The target is the zinc finger BED domain-containing protein 5-like protein of Diabrotica undecimpunctata.

Target sequence: MKSTKKVMSSFTGSTKKSVEASFLVSLKIAKSGKAHTIGEELLLPAAKDMVTCMLGEASAKMLELISLSNNTVQRRIDSMASNVENKVINHVKSSDFFSIQLDESTDVTNYAQLMIYVRYIHENKTIKEDYLFCEPLSTRTTADEIFNKLDEFFAENGLDWMNCVGFCSDALEL

Starting binder sequence: MRYRVEIPKKFESREEAKDYFVVFYETVESYKGGITIETAKELLEELREKLGGSATISIKELK

Predicted complex (target, then binder):
């Protein structure tokens, strides 16, 4: 009875640790910008080899409880991205008013991108500027098309143009 | 040194926001090749003429 309960409690504790490890590793993958597939293909095998050498095979086998399958990592990364986006949107909605900030940039492949930021009041004290999304630009991209993308984003996230108090654009000086 | 162009405007409808955005974006884009103090005045005058109100330009130093 007593040893059975201890074993069950230990198993439950290990399951909790394995889920936590899965989230921590998935977060590192997301922050690195590397493919979600490296969890299964590289990180878990590498960690098992390191633990085998330092702690032995029994300890390394415990790492098999950590799910770093391609599907698990993909799902966890998607959930993390969704939570960050929702947090910014909820802060914007808590502000009475916001403005839209536009910034053009060129990525490392020489493609133009339009970066969209929101400027709003956080907790009624501090002006915040947060990233919303980016849109690839071509020489044929029109202002109408850009507005339509903004409008789609507003509709999808429940933002109202009547709470928008202006537009802002950064320009370069030579 | 960068210039920031702002137009404070409260919109009464989506259609008003669209019309304003289109004029704002196209006008600013016509100056994207670079801005001197002289052309910044021209941009402001053009924005104020086309959109009315209180378009502003501020200078932001990059460090």
């Amino acid at each position: 009875m007593k040893s059975t309960k201890k074993v069950m409690s230990s198993f439950t504790g290990s399951t909790k640790k394995s889920v936590e490890a899965s989230f921590l590793v998935s977060l590192k993958i997301a922050k690195s910008g590397k493919a979600h597939t490296i969890g299964e293909e590289l990180l878990l095998p590498a960690a098992k080899d390191m633990v085998t050498c330092m702690l032995g095979e029994a300890s390394a086998k415990m790492l098999e409880l950590i799910s770093l399958s391609n599907n698990t990592v993909q799902r966890r990364i998607d959930s993390m991205a969704s939570n960050v986006e929702n947090k910014v949107i909820n802060h914007v909605k808590s502000s009475d008013f916001f403005s839209i900030q536009l910034d053009e940039s060129t990525d490392v492949t020489n493609y133009a991108q339009l970066m969209i930021y929101v400027r709003y009041i956080h907790e009624n004290k501090t002006i915040k500027e947060d990233y919303l999304f980016c849109e690839p630009l071509s020489t044929r991209t029109t202002a109408d098309e850009i507005f339509n993308k903004l409008d789609e984003f507003f509709a999808e996230n429940g933002l109202d143009w009547m709470n928008c108090v202006g537009f802002c654009s950064d320009a370069l000086e030579l | 040194m960068r210039y920031r162009v702002e137009i404070p405007k409260k919109f009464e409808s989506r259609e008003e926001a669209k019309d304003y955005f289109v004029v704002f974006y196209e006008t600013v884009e016509s100056y994207k090749g670079g801005i001197t103090i002289e052309t910044a005045k021209e941009l402001l005058e053009e924005l104020r003429e086309k959109l009315g109100g209180s378009a502003t330009i501020s200078i932001k130093e990059l460090k």

Every structure and every effect on binding described here comes from computational prediction, not from measurement.

Let's talk about K18E. In the binder's first helix, Lys18 rests against the target's Phe147. The change is predicted to leave binding about the same, so the starting design remains the current lead. Glu18 still lies on Phe147, though its negative charge now sits near the target's Asp144. Contact with the ring probably matters more here than charge.

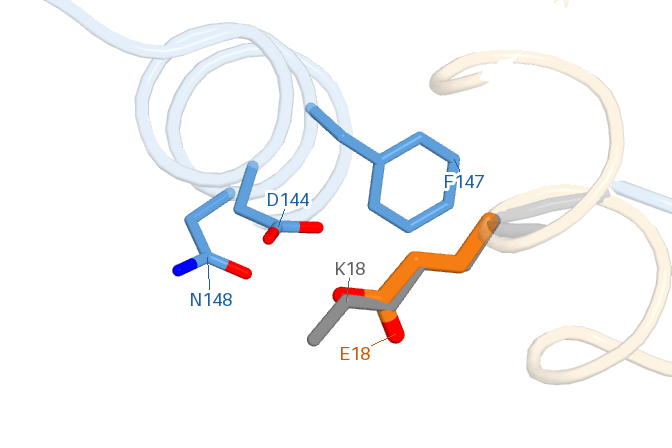
K18E beside the target's Asp144, Phe147 and Asn148, with the old side chain in gray, the new one in orange and target residues in blue. These views use one predicted model apiece and draw its polar contacts as dashes; the discussion ignores those that don't recur across predictions.

The next round tries E12D in a binder loop, where Glu12 only grazes the target's Met162. What this does to predicted binding is essentially nothing. The shorter Asp12 grazes the same residue, so there seems little to gain or lose.

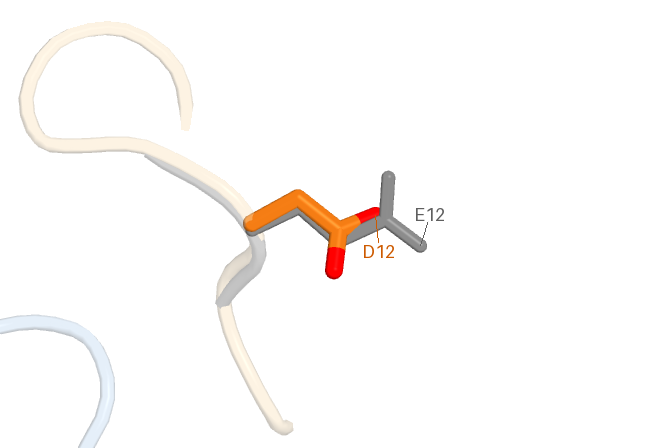
E12D, with no target residue near enough to be drawn.

In the binder's first strand, R2K replaces an arginine that forms a salt bridge with the target's Asp103. Think of it as a neutral change for predicted binding. Lys2 gives up the bridge and leans on the target's Leu172, which may compensate.

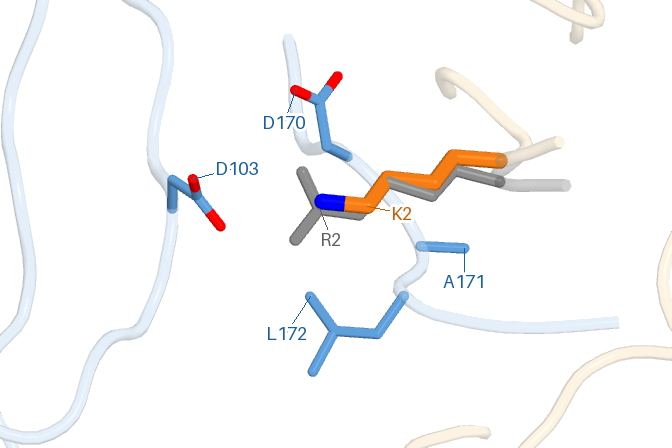
R2K with the target's Asp103, Asp170, Ala171 and Leu172.

Now consider E29Y. The binder's helical Glu29 sits near a like charge, the target's Glu104. Modelled binding hardly moves. Tyr29 removes the charge but only brushes Glu104. Meanwhile, binder Tyr25 gains contact with target Leu114, and binder Val22 loses contact with target Asp144. The apparent repulsion probably costs little.

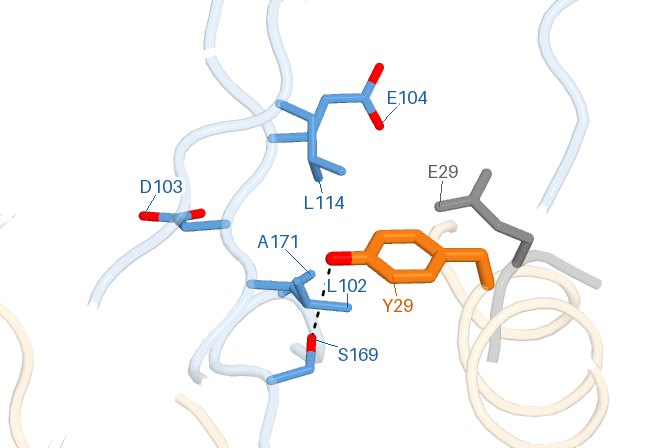
E29Y with the target's Leu102, Asp103, Glu104 and Leu114.

Y3I alters the binder's first strand, where Tyr3 makes only glancing contact with the target's Ser169, Asp170, Ala171 and Glu173. What it does to predicted binding is improve it, and this variant becomes the current lead. Ile3 forms a backbone hydrogen bond with target Leu172 and nestles against Leu174. The binder's Ile7, Tyr31 and Ile35 also gain contact with the target's Phe167, Leu172 and Leu174, respectively. Isoleucine favors strands and may help the target's hydrophobic tail settle against the binder.

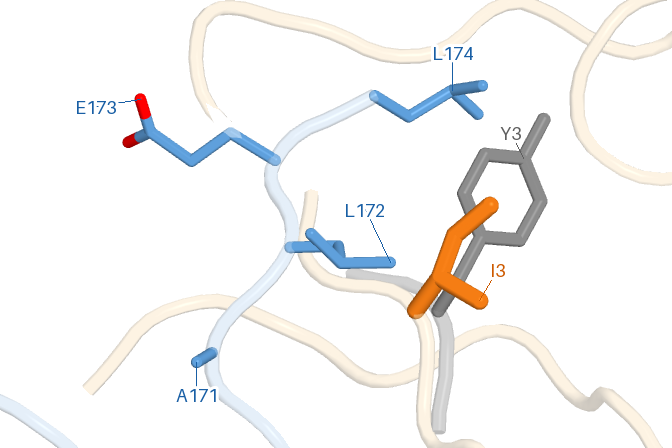
Y3I with the target's Ala171, Leu172, Glu173 and Leu174.

Further along that strand comes I7L. The binder's Ile7 pairs its backbone with the target's Phe167 and also presses against that residue. Think of this change as a downgrade to predicted binding, so it is dropped. Leu7 bonds to the backbone of target Val165 instead, while binder Met1 switches backbone partners from target Leu174 to Ala171. The strand pairing appears to slip in this model, which may matter more than the identity of the side chain.

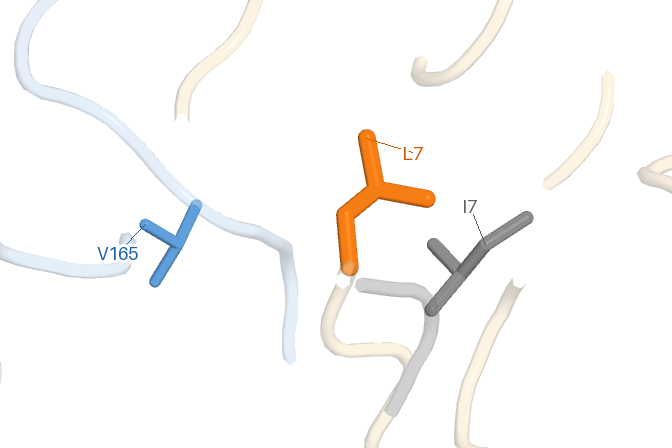
I7L near the target's Val165, with the earlier binder superimposed on the variant's pose.

Let's talk about E12K, which reverses the charge of the binder loop residue that skims the target's Met162. Predicted binding stays about level, and the current lead stands. Lys12 is just as peripheral as the glutamate. Binder Ile7 also loses its side-chain contact with target Phe167, apparently at little cost.

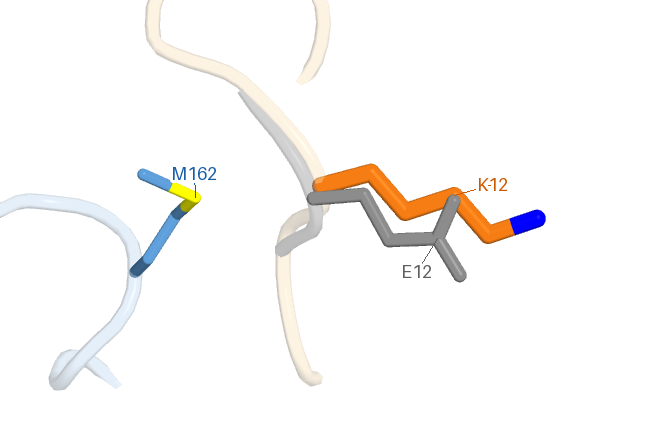
E12K beside the target's Met162.

The next round combines V22A, Y31K, K32S and I35F. In the binder's helix, Val22 touches the target's Ala143 and Asp144, and Tyr31 touches its Leu172. In the following loop, Lys32 forms a salt bridge with target Glu104, while Ile35 lies against target Leu172 and Leu174 and bonds to the backbone of Glu173.

What the combination does to predicted binding is reduce it. Ala22 scarcely reaches Ala143, Lys31 and Ser32 have no lasting contacts, and Phe35 shifts to target Ala171. Losing both hydrophobic packing and a salt bridge is a plausible cause, though no single change can be blamed.

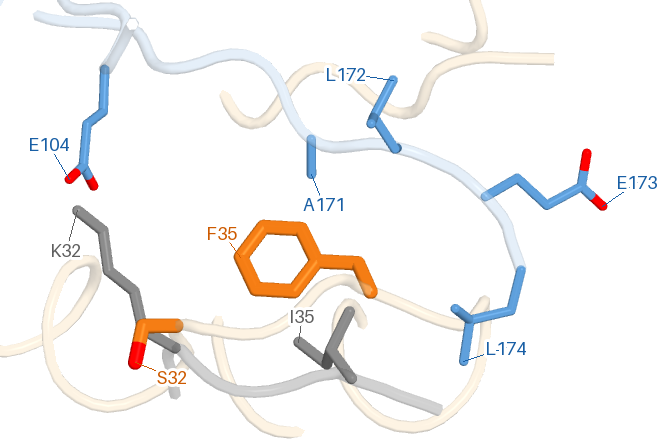
I35F and K32S with the target's Glu104, Ala171, Leu172 and Leu174.

R2K returns, now alongside Ile3. Here the binder's Arg2 forms a salt bridge with the target's Asp103, hydrogen-bonds to the backbone of Asp170 and touches Glu173. Think of it as neutral again for modelled binding, and it is not kept. Lys2 loses the hydrogen bond but retains the other contacts, suggesting that either basic residue will serve.

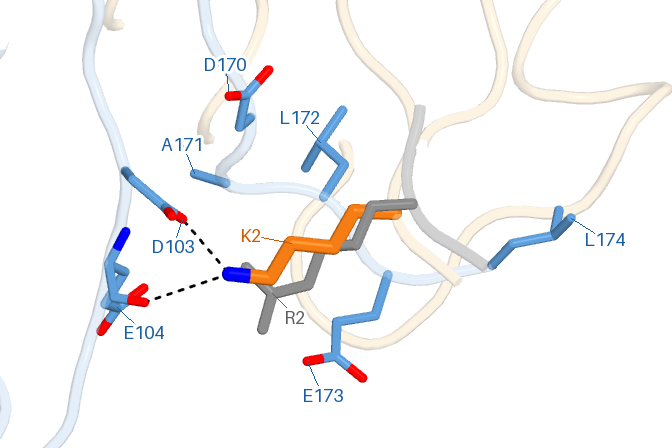
R2K with the target's Asp103, Asp170 and Glu173.

Now take E6P. In the binder's first strand, Glu6 forms a salt bridge with the target's Arg119 and rests on Cys168. The change is predicted to hurt binding. Pro6 makes no stable contact, the binder shifts position, and its Met1 and Arg2 lose their bonds to target Leu174, Asp103 and Asp170. Proline has neither a charge nor a backbone NH, so it probably disrupts the strand as well as removing the bridge.

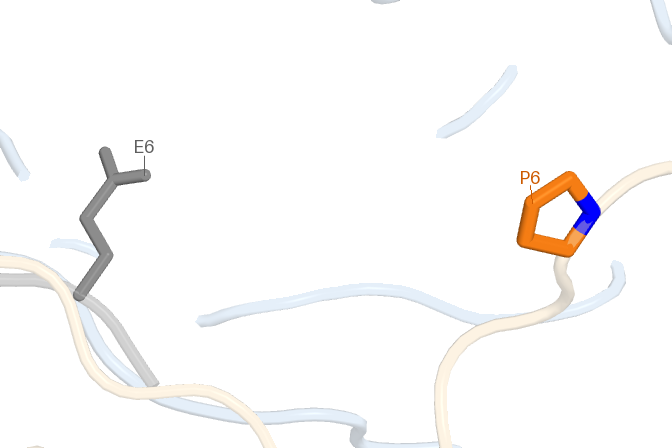
E6P, with the earlier binder superimposed on the variant's pose and no target residue near enough to be drawn.

V5R, F11M, K18G and F21I arrive together. The binder's Val5 pairs with the backbone of target Ser169, its Phe11 lies on target Cys164 and Phe167, and its Lys18 lies on target Phe147. Binder Phe21 fills a hydrophobic patch formed by the target's Leu102, Ile146, Phe147, Leu150 and Phe167.

What these changes do to predicted binding is reduce it sharply. The model cannot place the binder reliably, so new contacts cannot be read. Removing two aromatic rings and putting a flexible glycine in the helix could each contribute.

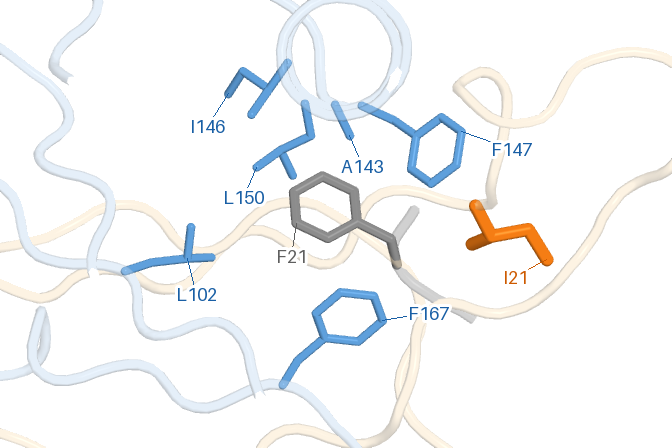
F21I overlaid on the current lead's pose, among the target's Leu102, Ile146, Phe147, Leu150 and Phe167.

Next come K9Y, F21L, Y31T and L62N. The binder's Lys9, in a loop, bonds to the backbones of target Val165 and Gly166. Binder Phe21 occupies the hydrophobic patch, Tyr31 touches target Leu172, and Leu62, in the second strand, has no regular contact.

Think of this set as a large downgrade to predicted binding. Tyr9 keeps only the Val165 bond, Leu21 no longer reaches target Leu150, Thr31 merely grazes target Ala171, and Asn62 stays off the interface. Poorer filling of the patch may contribute, but the other changes could too, including through the binder's own fold.

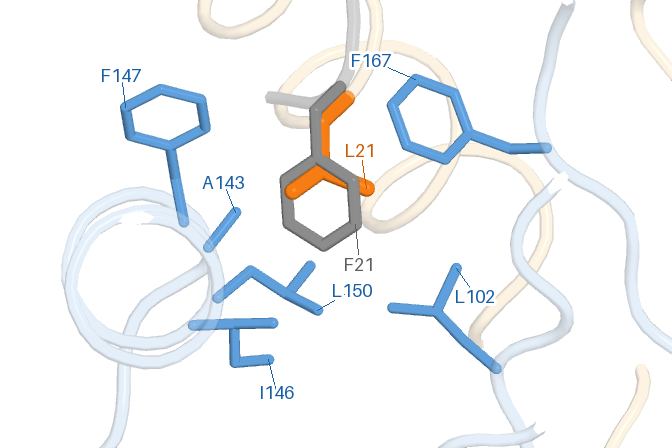
F21L among the target's Leu102, Ile146, Phe147, Leu150 and Phe167.

Let's talk about V5I, K18A, Y25V and I35V. The binder's Val5 pairs with target Ser169, and its Lys18 touches target Phe147. Binder Tyr25 spans the target's Leu102, Ala143 and Ile146, while binder Ile35 holds the target's tail from Leu172 to Leu174.

Together they are predicted to weaken binding. Ile5 and Ala18 preserve the old contacts, but Val25 reaches only Ala143. Val35 bonds to the backbones of Leu172 and Leu174 while its packing moves to target Ala171. The smaller side chains at 25 and 35 are likely suspects, though neither is tested alone.

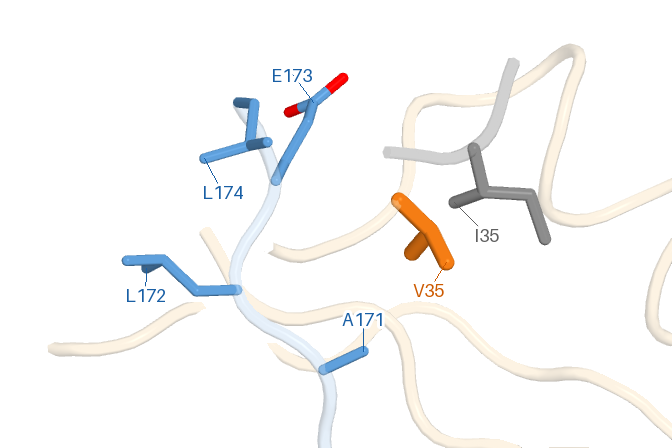
I35V with the target's Ala171, Leu172, Glu173 and Leu174.

Another round brings I3F, I7L, P8V and R14K. In the binder's strand, Ile3 engages target Leu172 and Leu174, Ile7 pairs with target Phe167, and Pro8 brushes target Val165 and Gly166. The binder's helical Arg14 lies against the target's Phe147 and Trp161 and forms a salt bridge with Asp151.

What this variant does to predicted binding is improve it, and all four changes enter the current lead. Phe3 bonds to the backbone of target Ala171, Val8 remains peripheral, and Lys14 keeps the arginine's contacts. Binder Arg2 trades target Asp103 for Asp170, and binder Tyr25 reaches target Leu114. Leu7 now retains the Phe167 backbone bond that it lost when tried alone. Replacing proline with strand-friendly valine may steady the pairing, but the credit belongs to the group.

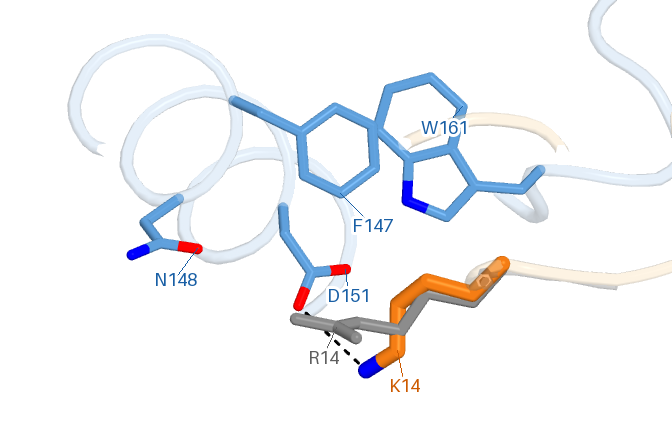
R14K with the target's Phe147, Asn148, Asp151 and Trp161.

Now come L7I, F11N, E12P and V28I. The binder's Leu7 pairs with target Phe167, and its Phe11 rests on target Cys164 and Phe167. Binder Glu12 and helical Val28 only skim the target's Met162 and Ser169, respectively.

Think of these as a step down in predicted binding. Ile7 adds packing on Phe167 and Ile28 remains marginal. Asn11 turns to Met162, and Pro12 settles against the target's Trp161, Met162 and Cys164. Binder Lys18 also loses a salt bridge that it makes with target Asp144 in the current lead. The new loop contacts may be a poor substitute for Phe11's ring.

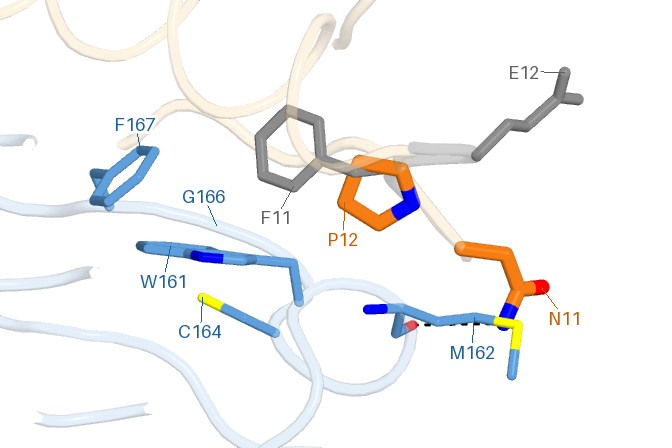
F11N and E12P with the target's Trp161, Met162, Cys164 and Phe167.

Let's turn to R2M, K10E, A17S and G33D. The binder's Arg2 forms a salt bridge with target Asp170 and touches Leu172, and its Lys10 leans on target Phe97. Binder Ala17 tucks against the target's Phe147 and Trp161, while binder Gly33 brushes target Leu174.

They are predicted to hurt binding badly, and no trustworthy placement emerges, so contacts cannot explain the result. The binder becomes more negative against a surface rich in acidic residues, and serine adds polarity beside aromatic rings. Either might contribute.

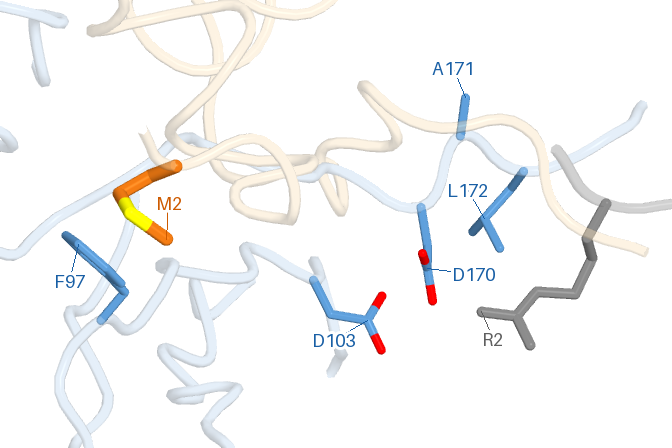
R2M overlaid on the current lead's pose, with the target's Asp103, Asp170 and Leu172.

E6L, F11W, K18Q and F21Y also go in together. The binder's Glu6 and Lys18 form salt bridges with the target's Arg119 and Asp144, respectively. Binder Phe11 rests on target Cys164 and Phe167, and binder Phe21 fills the hydrophobic patch.

What this set does to predicted binding is lower it. Leu6 touches target Cys168 but cannot form the bridge, and Gln18 keeps only a hydrogen bond to Asp144 alongside its contact with target Phe147. Trp11 stays on Phe167 and bonds to the backbone of Cys164. Tyr21 gains target Ala143 but loses Leu150. Lost charge pairing and a hydroxyl in a greasy site are both plausible causes.

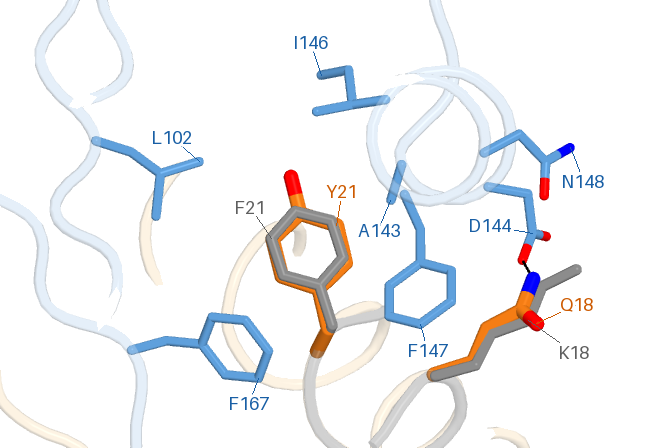
F21Y and K18Q with the target's Leu102, Asp144, Ile146, Phe147 and Phe167.

The best design overall differs from the start by Y3F, I7L, P8V and R14K. It is predicted to bind far better than the starting design, with a confidently modelled interface.

Final binder sequence: MRFRVELVKKFESKEEAKDYFVVFYETVESYKGGITIETAKELLEELREKLGGSATISIKELK

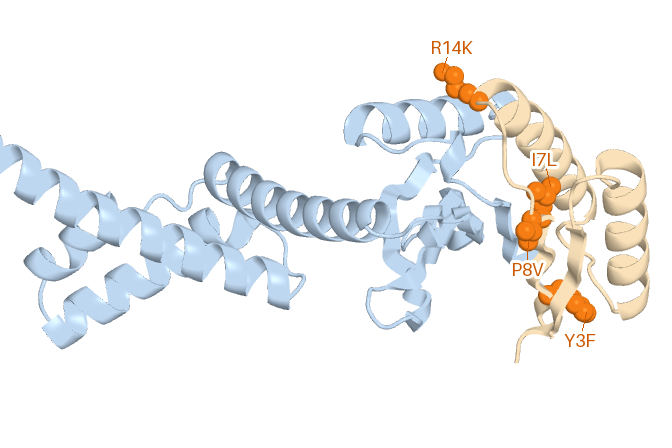
The whole final complex, with the target in pale blue, the binder in pale orange and the side chains that differ from the start as orange spheres.

For this target, the predictions favor a binder that pairs a strand with the target's backbone from Val165 to Glu173 and lays a helix across the neighboring hydrophobic patch. Binder positions 1, 3, 5, 7 and 9 carry the pairing. Position 3 does better with isoleucine than tyrosine and also accepts phenylalanine in combination, while leucine at 7 depends on its context. Proline at 6 is best avoided.

The favored hydrophobic set on the binder is Phe21 in the patch, Phe11 against target Cys164 and Phe167, a small Ala17 against target Phe147 and Trp161, Tyr25 over target Ala143 and Ile146, and Ile35 at the target's tail. Variants that shrink these residues or make them more polar are predicted to bind less well, although that evidence comes entirely from combined changes.

Around this core, the models favor a basic residue at binder position 2 near target Asp103 or Asp170, glutamate at 6 for target Arg119, and basic residues at 14 and 32 for target Asp151 and Glu104. Binder positions 12, 18 and 29 tolerate the single changes tried, so they look like the safest places to vary.